Mutational analysis of a minibinder against a helix-turn-helix transcriptional regulator

The target is a helix-turn-helix transcriptional regulator from Bacteroidota.

Target sequence: MSERTPIEQYVINRVREKRKQKGWTQAEFASEAGYSYGFIGNVETANGDKKYNLNNLYRFAKVFGCSIREFFPEELSEIDQLMANK

Starting binder sequence: MPRLSPERTDAALRALLDSLFDRFTALAARGADDREQDREFARALRELGLDEDDEEARPLRNLRRPFRS

All structures and effects on binding described here are computed predictions, and none has been tested experimentally.

(1) Mutating binder Asn62 to Ala, in helix 3, is predicted to stabilize the complex greatly. Both side chains rest against target Met83, but a methyl group probably suits this nonpolar neighbor better than a polar amide, and alanine also favors a helix. Nearby, binder Pro59 gains contact with target Ile79, and the backbone of binder Arg65 forms a hydrogen bond to target Lys51. Ala62 is carried forward.

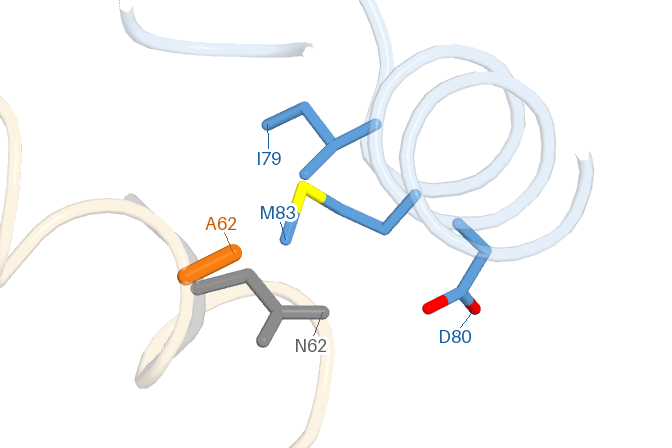
Binder Asn62 (gray) to Ala (orange), with target Ile79, Asp80 and Met83 (blue). Only one of the repeated predictions is pictured each time, with dashes for its possible hydrogen bonds; some don't hold up in repeat predictions, and the text doesn't count them.

(2) Changing binder Asp18 to Glu in helix 1 and Phe67 to Met in helix 3 is expected to hurt severely. In the best design so far, Asp18 forms a salt bridge with target Arg69, while Phe67 sits among target Leu54, Leu57, Ile68 and Phe72 and shares a backbone hydrogen bond with Leu54. The variant cannot be placed reliably on the target, so its contacts are unknown. Flexible methionine may fill this hydrophobic site less well than a ring, though either mutation could be responsible. Neither is kept.

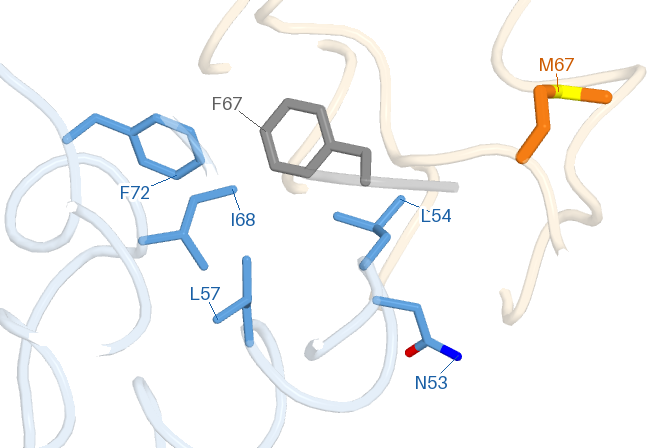
Binder Phe67 to Met, overlaid on the earlier design's pose, with target Leu54, Leu57, Ile68 and Phe72.

(3) A variant with binder Pro66 to Leu in helix 3 and Arg68 to Lys in the following loop is predicted to be very harmful and is dropped. Leu66 meets the same target residues as proline: Ile7, Glu8 and Phe72. Lys68 only grazes target Lys51, to which the Arg68 backbone was hydrogen bonded. Binder Leu13 gains contact with target Leu76, but binder Gln37 leaves target Leu54, and binder Arg65 no longer lies against target Thr5 and Glu8. These shifts suggest that the binder's C-terminal end fits less well, without showing which mutation is the cause.

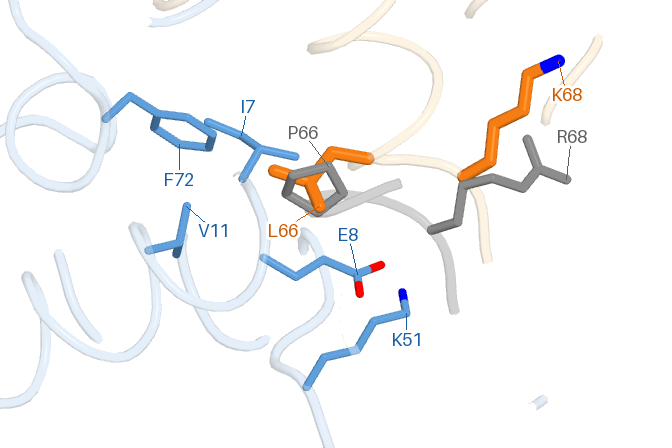
Binder Pro66 to Leu and Arg68 to Lys, with target Ile7, Glu8, Lys51 and Phe72.

(4) Together, binder Leu4 to Pro in the N-terminal loop and Leu60 to Phe in helix 3 are expected to help. Position 4 has no consistent contact with the target before or after, whereas position 60 lies against target Leu76 in both designs. The larger ring may cover that leucine more fully, although an indirect contribution from proline cannot be excluded. Both mutations join Ala62 in the best design so far.

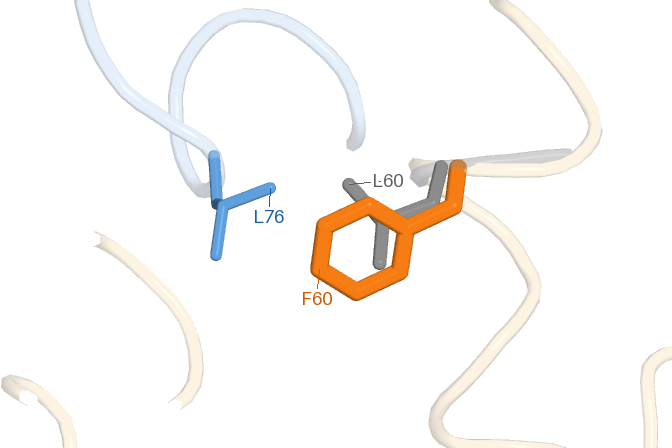
Binder Leu60 to Phe, beside target Leu76.

(5) The mutation of binder Leu17 to Trp, in helix 1, is predicted to destabilize the complex. Leucine touches target Arg69 and Leu76; tryptophan keeps Leu76 but trades Arg69 for Ile79. Binder Arg14 also ceases to sit near the like charge of target Arg69, which apparently does not compensate. The bulky indole may disturb how helix 1 lies against the target, and Leu17 stays.

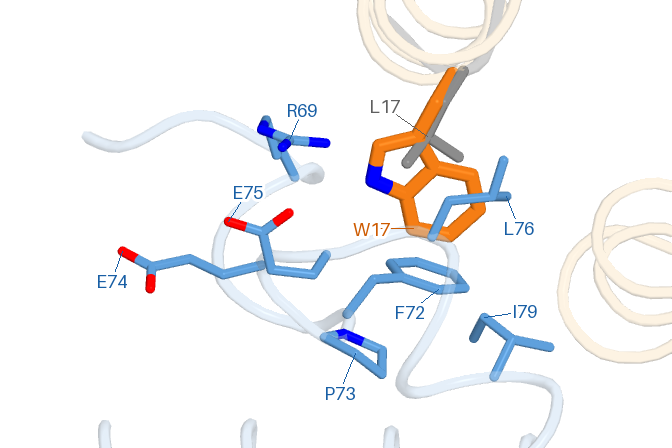
Binder Leu17 to Trp, with target Arg69, Phe72, Leu76 and Ile79.

(6) Combining binder Arg14 to Glu in helix 1 with Phe60 to Asn is expected to hurt greatly. Arg14 forms a salt bridge with target Glu75, despite lying close to target Arg69, and Phe60 covers target Leu76. No dependable bound arrangement emerges for the variant. Glutamate could be repelled by Glu75, and small, polar asparagine could leave Leu76 exposed, but these effects cannot be separated. Both mutations are discarded.

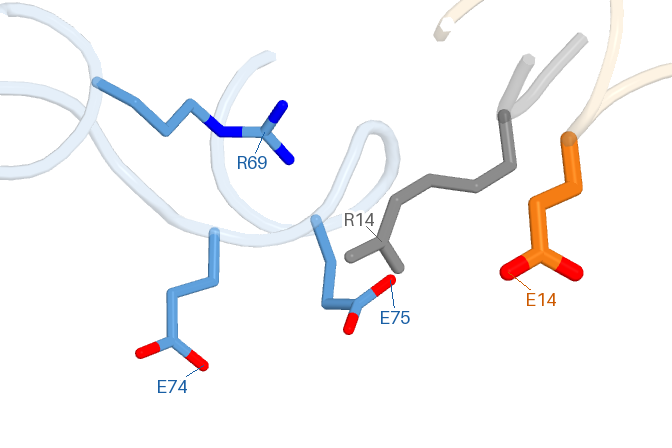
Binder Arg14 to Glu, overlaid on the earlier design's pose, with target Arg69, Glu74 and Glu75.

(7) In helix 2, binder Gln37 to Tyr is predicted to be strongly harmful and is not retained. Both residues contact target Leu54, and the variant adds a contact between binder Leu13 and target Leu76. The contacts do not explain the large penalty.

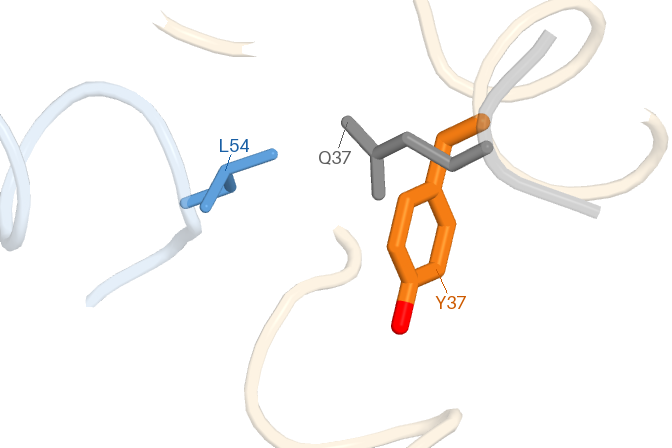
Binder Gln37 to Tyr, beside target Leu54.

(8) Mutating binder Arg65 to Tyr, in helix 3, is expected to hurt. Arginine lies along target Thr5 and Glu8, forms a salt bridge with Glu8, and hydrogen bonds to the backbone of target Glu3, while its own backbone bonds to target Lys51. Tyrosine makes no lasting contact. Its neighbors rearrange: binder Leu63 reaches target Ile79, binder Pro66 exchanges contact with target Phe72 for a backbone hydrogen bond to Lys51, and binder Phe67 gains target Ile7 but loses its packing against target Leu54 and Ile68. The disturbance of Phe67 may matter more than the loss of arginine's own contacts. The mutation is set aside.

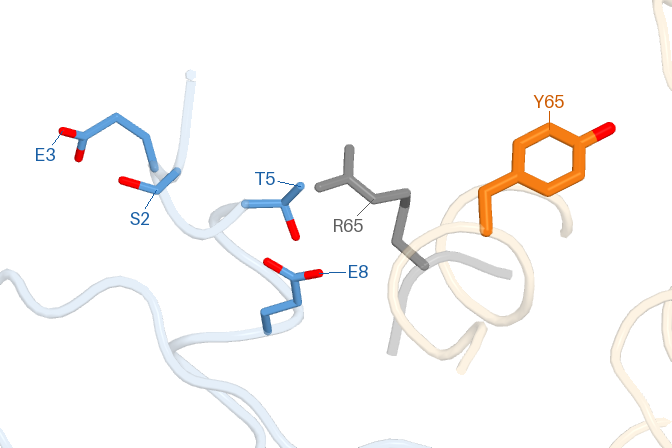
Binder Arg65 to Tyr, with target Ser2, Glu3, Thr5 and Glu8.

(9) Pairing binder Phe60 to Trp with Arg65 to Glu is predicted to destabilize the complex markedly. The variant's position on the target is too uncertain to assign contacts. Tryptophan may be too large for the place phenylalanine occupies on target Leu76, and glutamate could extend a negative charge toward target Glu3 and Glu8, the former partners of arginine. Neither explanation is tested alone, and the best design so far is unchanged.

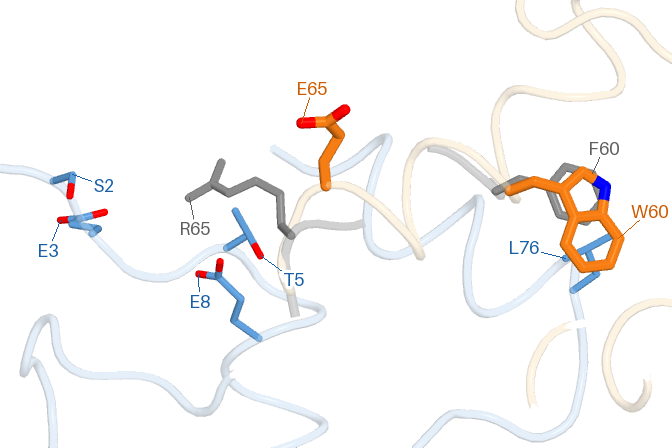
Binder Arg65 to Glu and Phe60 to Trp, with target Glu3, Thr5, Glu8 and Leu76.

(10) Binder Ala29 to Trp in helix 1, together with Phe67 to Tyr, is predicted to be highly harmful. Ala29 normally sits against target Tyr58, and Phe67 occupies the hydrophobic site around target Leu54 and Leu57. Modeling gives no trustworthy placement for this variant. An indole may not fit where a methyl group did, or the tyrosine hydroxyl may be costly to bury among nonpolar residues. Neither mutation is carried forward.

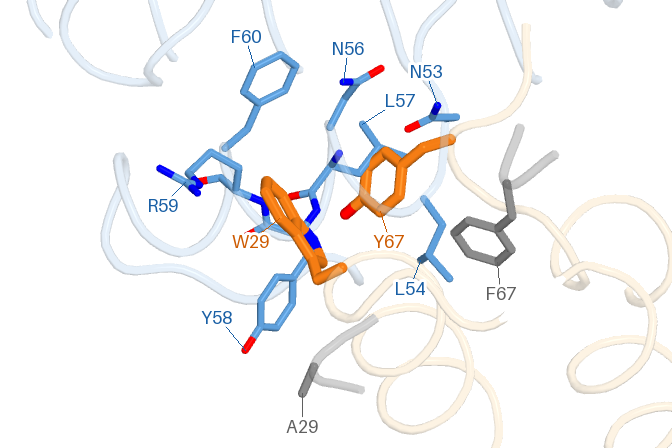
Binder Phe67 to Tyr and Ala29 to Trp, overlaid on the earlier design's pose, with target Leu54, Leu57 and Tyr58.

(11) Changing binder Pro59 to Ile, in helix 3, is expected to hurt substantially. Proline nestles against target Leu76, Ile79 and Asp80, of which isoleucine retains only Ile79. Binder Arg65 also loses its hydrogen bond to the backbone of target Glu3. The compact ring and constrained backbone of proline appear to provide a fit that hydrophobicity alone does not, and Pro59 remains.

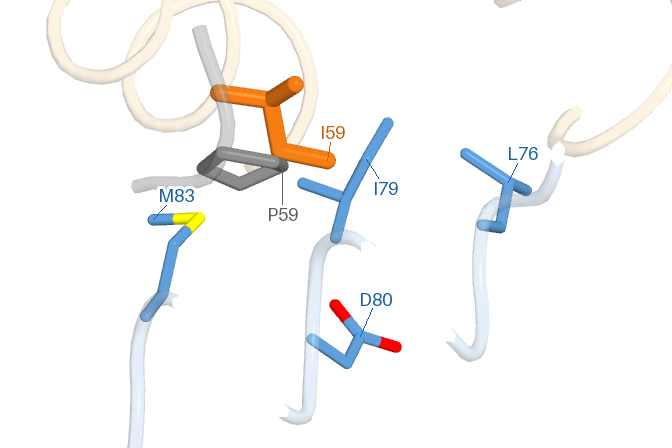
Binder Pro59 to Ile, with target Leu76, Ile79, Asp80 and Met83.

(12) On its own, binder Phe67 to Thr is predicted to destabilize the complex severely and is rejected. The variant has no well-defined binding mode. Small, polar threonine probably cannot span target Leu54, Leu57, Ile68 and Phe72 as the phenyl ring does. Because nothing else changes, this variant directly shows the importance of position 67 in the models.

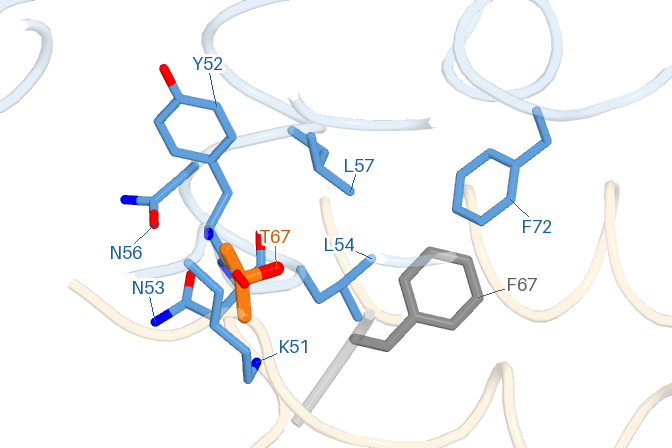
Binder Phe67 to Thr, overlaid on the earlier design's pose, with target Asn53, Leu54, Leu57 and Phe72.

(13) A variant carrying binder Pro59 to Phe and Pro66 to Ala is predicted to be harmful. Phe59 keeps target Ile79 and reaches target Ile7, Pro73 and Met83, but gives up Leu76 and Asp80. Ala66 retains target Ile7 and Glu8 while losing Phe72. Contacts along helix 1 also change: binder Leu17 leaves target Arg69 and Leu76, binder Leu13 meets target Leu76 and Ile79, and the like-charge pairing of binder Arg14 with target Arg69 gives way to one of binder Asp10 with target Glu75. The large ring may displace the binder, though its effect is not isolated. The variant is dropped.

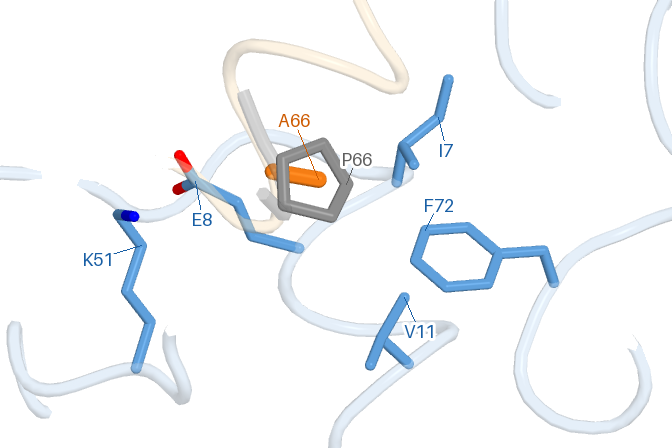
Binder Pro66 to Ala, with target Ile7, Glu8, Val11, Lys51 and Phe72.

(14) In helix 1, binder Phe24 to Ile is expected to hurt. Either side chain touches target Leu54, and the variant even adds contacts from binder Leu13 and Leu63 to target Leu76 and Ile79, respectively. The contacts therefore offer no clear explanation, although branched isoleucine may cover Leu54 or support the helix less well. Phe24 is retained.

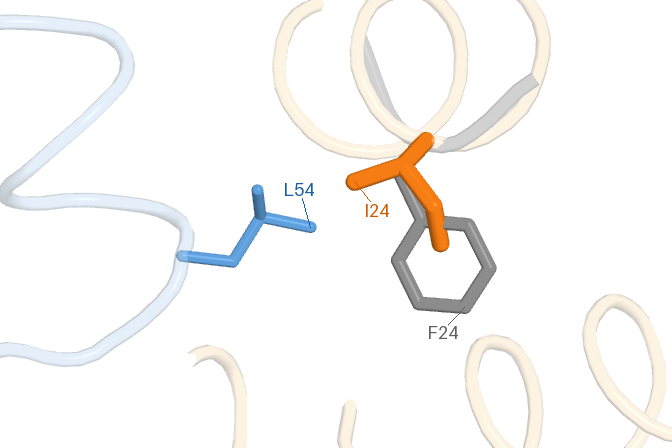
Binder Phe24 to Ile, beside target Leu54.

(15) Mutating binder Asp18 to Leu and Phe67 to Trp is predicted to be very harmful, and no reliable complex is obtained. Leucine cannot reproduce the salt bridge from aspartate to target Arg69, and tryptophan may overfill the site between target Leu54, Leu57, Ile68 and Phe72. The result resembles those with Met, Tyr and Thr at position 67, which suggests a specific need for phenylalanine, though Leu18 may contribute. Neither mutation is kept.

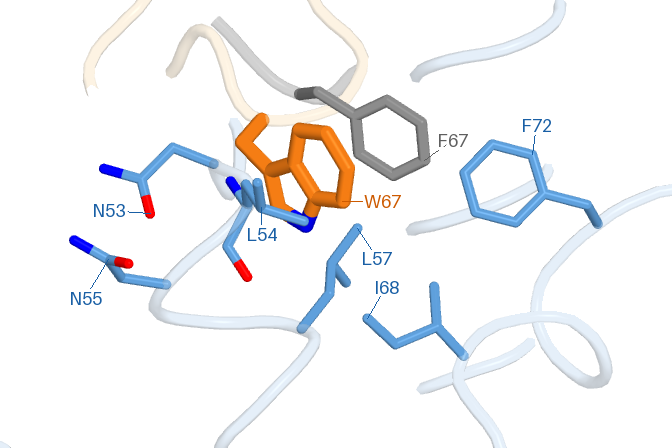
Binder Phe67 to Trp, overlaid on the earlier design's pose, with target Leu54, Leu57, Ile68 and Phe72.

(16) Within helix 3, binder Arg58 to Lys and Ala62 to Gly are jointly predicted to destabilize the complex. Although still positive, Lys58 loses the salt bridge to target Asp80 and leans on target Met83 instead. Gly62 only brushes target Ile7 and Met83, whereas alanine rested against Met83. Removing the methyl group may both weaken packing and loosen the helix, but the cost cannot be assigned to either mutation. Arg58 and Ala62 stay.

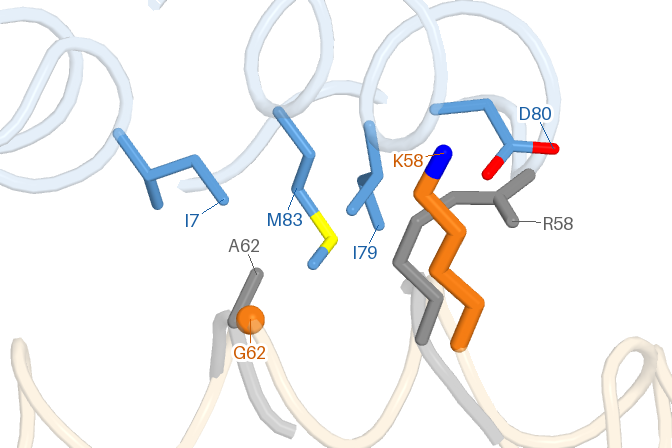
Binder Ala62 to Gly and Arg58 to Lys, with target Ile7, Ile79, Asp80 and Met83.

(17) The combination of binder Arg65 to Asp and Pro66 to Ala is predicted to be helpful. Asp65 gives up arginine's salt bridge to target Glu8 and its other interactions, leaving only faint contact with target Glu8 and Lys51. Ala66 leaves target Ile7 and Glu8, keeps Phe72, and takes over the backbone hydrogen bond to Lys51. Replacing proline may relax the end of helix 3, and aspartate may suit the nearby lysine, but these are tentative readings of a gain that accompanies lost contacts. Since Ala66 also appears in the unfavorable variant 13, the credit belongs to the pair. Both mutations enter the best design so far.

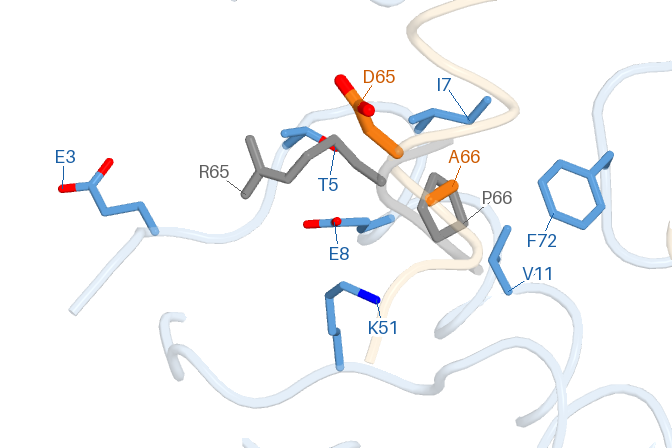
Binder Pro66 to Ala and Arg65 to Asp, with target Glu3, Ile7, Glu8, Lys51 and Phe72.

(18) Binder Asp18 to Ser is predicted to be harmless, with no clear benefit. A hydrogen bond replaces the salt bridge to target Arg69, and binder Arg14 no longer sits close to that like charge. A small polar partner for Arg69 thus appears sufficient. The best design so far keeps Asp18.

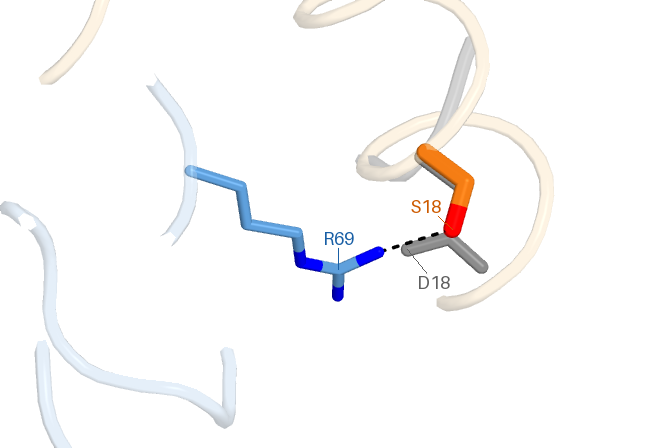
Binder Asp18 to Ser, beside target Arg69.

(19) Changing binder Arg58 to Gln and Phe60 to Tyr is expected neither to help nor to hurt appreciably. Gln58 loses the salt bridge to target Asp80 and only skims target Met83, while Tyr60 preserves the aromatic contact with target Leu76. Unless the two effects cancel, the salt bridge is dispensable and the hydroxyl is tolerated. The mutations are not adopted.

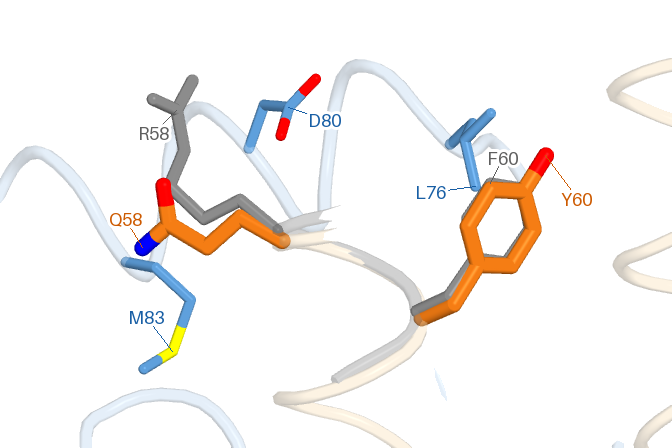
Binder Phe60 to Tyr and Arg58 to Gln, with target Leu76, Asp80 and Met83.

The best design overall is variant 17, which carries Leu4 to Pro, Leu60 to Phe, Asn62 to Ala, Arg65 to Asp and Pro66 to Ala. It is predicted to form a much more stable complex than the starting binder, and its interface is modeled with confidence.

Final binder sequence: MPRPSPERTDAALRALLDSLFDRFTALAARGADDREQDREFARALRELGLDEDDEEARPFRALRDAFRS

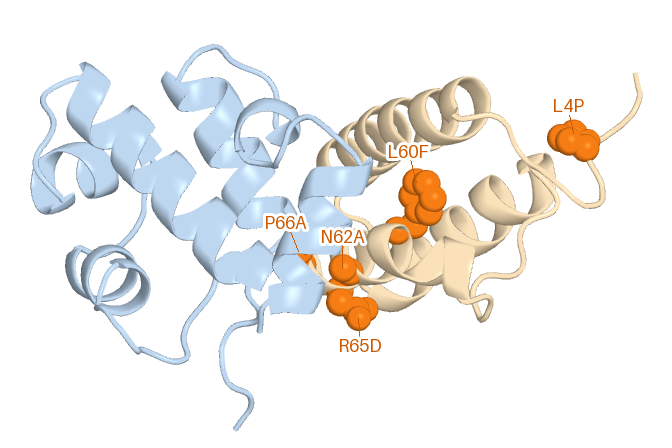
The final complex, with the target in pale blue, the binder in pale orange and the side chains that differ from the start as orange spheres.

The predictions favor a closely fitted, largely hydrophobic interface carried by binder helices 1 and 3. Its apparent anchor is binder Phe67, which lies among target Leu54, Leu57, Ile68 and Phe72 and hydrogen bonds to the Leu54 backbone. Along helix 3, the models prefer proline at 59 against target Leu76, Ile79 and Asp80, phenylalanine or possibly tyrosine at 60 over Leu76, and alanine at 62 against target Met83. Binder Asp65 and Ala66 are favored as a pair, with the backbone at 66 and 68 engaging target Lys51.

Elsewhere in the binder, the predictions favor Leu17 against target Arg69 and Leu76, a small polar residue such as Asp or Ser at 18 facing Arg69, and Phe24 and Gln37 beside target Leu54. Binder Arg14 pairs with target Glu75, although its contribution is not isolated. Binder Phe21 and Leu63 contact target Phe72, and binder Thr25, Ala28 and Ala29 line target Tyr58, but none of these is varied alone.

The single mutations argue against Trp at 17, Ile at 24 or 59, Tyr at 37 or 65, and Thr at 67. The paired mutations argue, less directly, against other replacements of Phe67, Glu at 14 or 65, Trp at 29, Phe at 59, Asn or Trp at 60, Gly at 62 and Leu at 66. Overall, the models appear to reward side chains of fitting size and shape more than added bulk or the preservation of every salt bridge.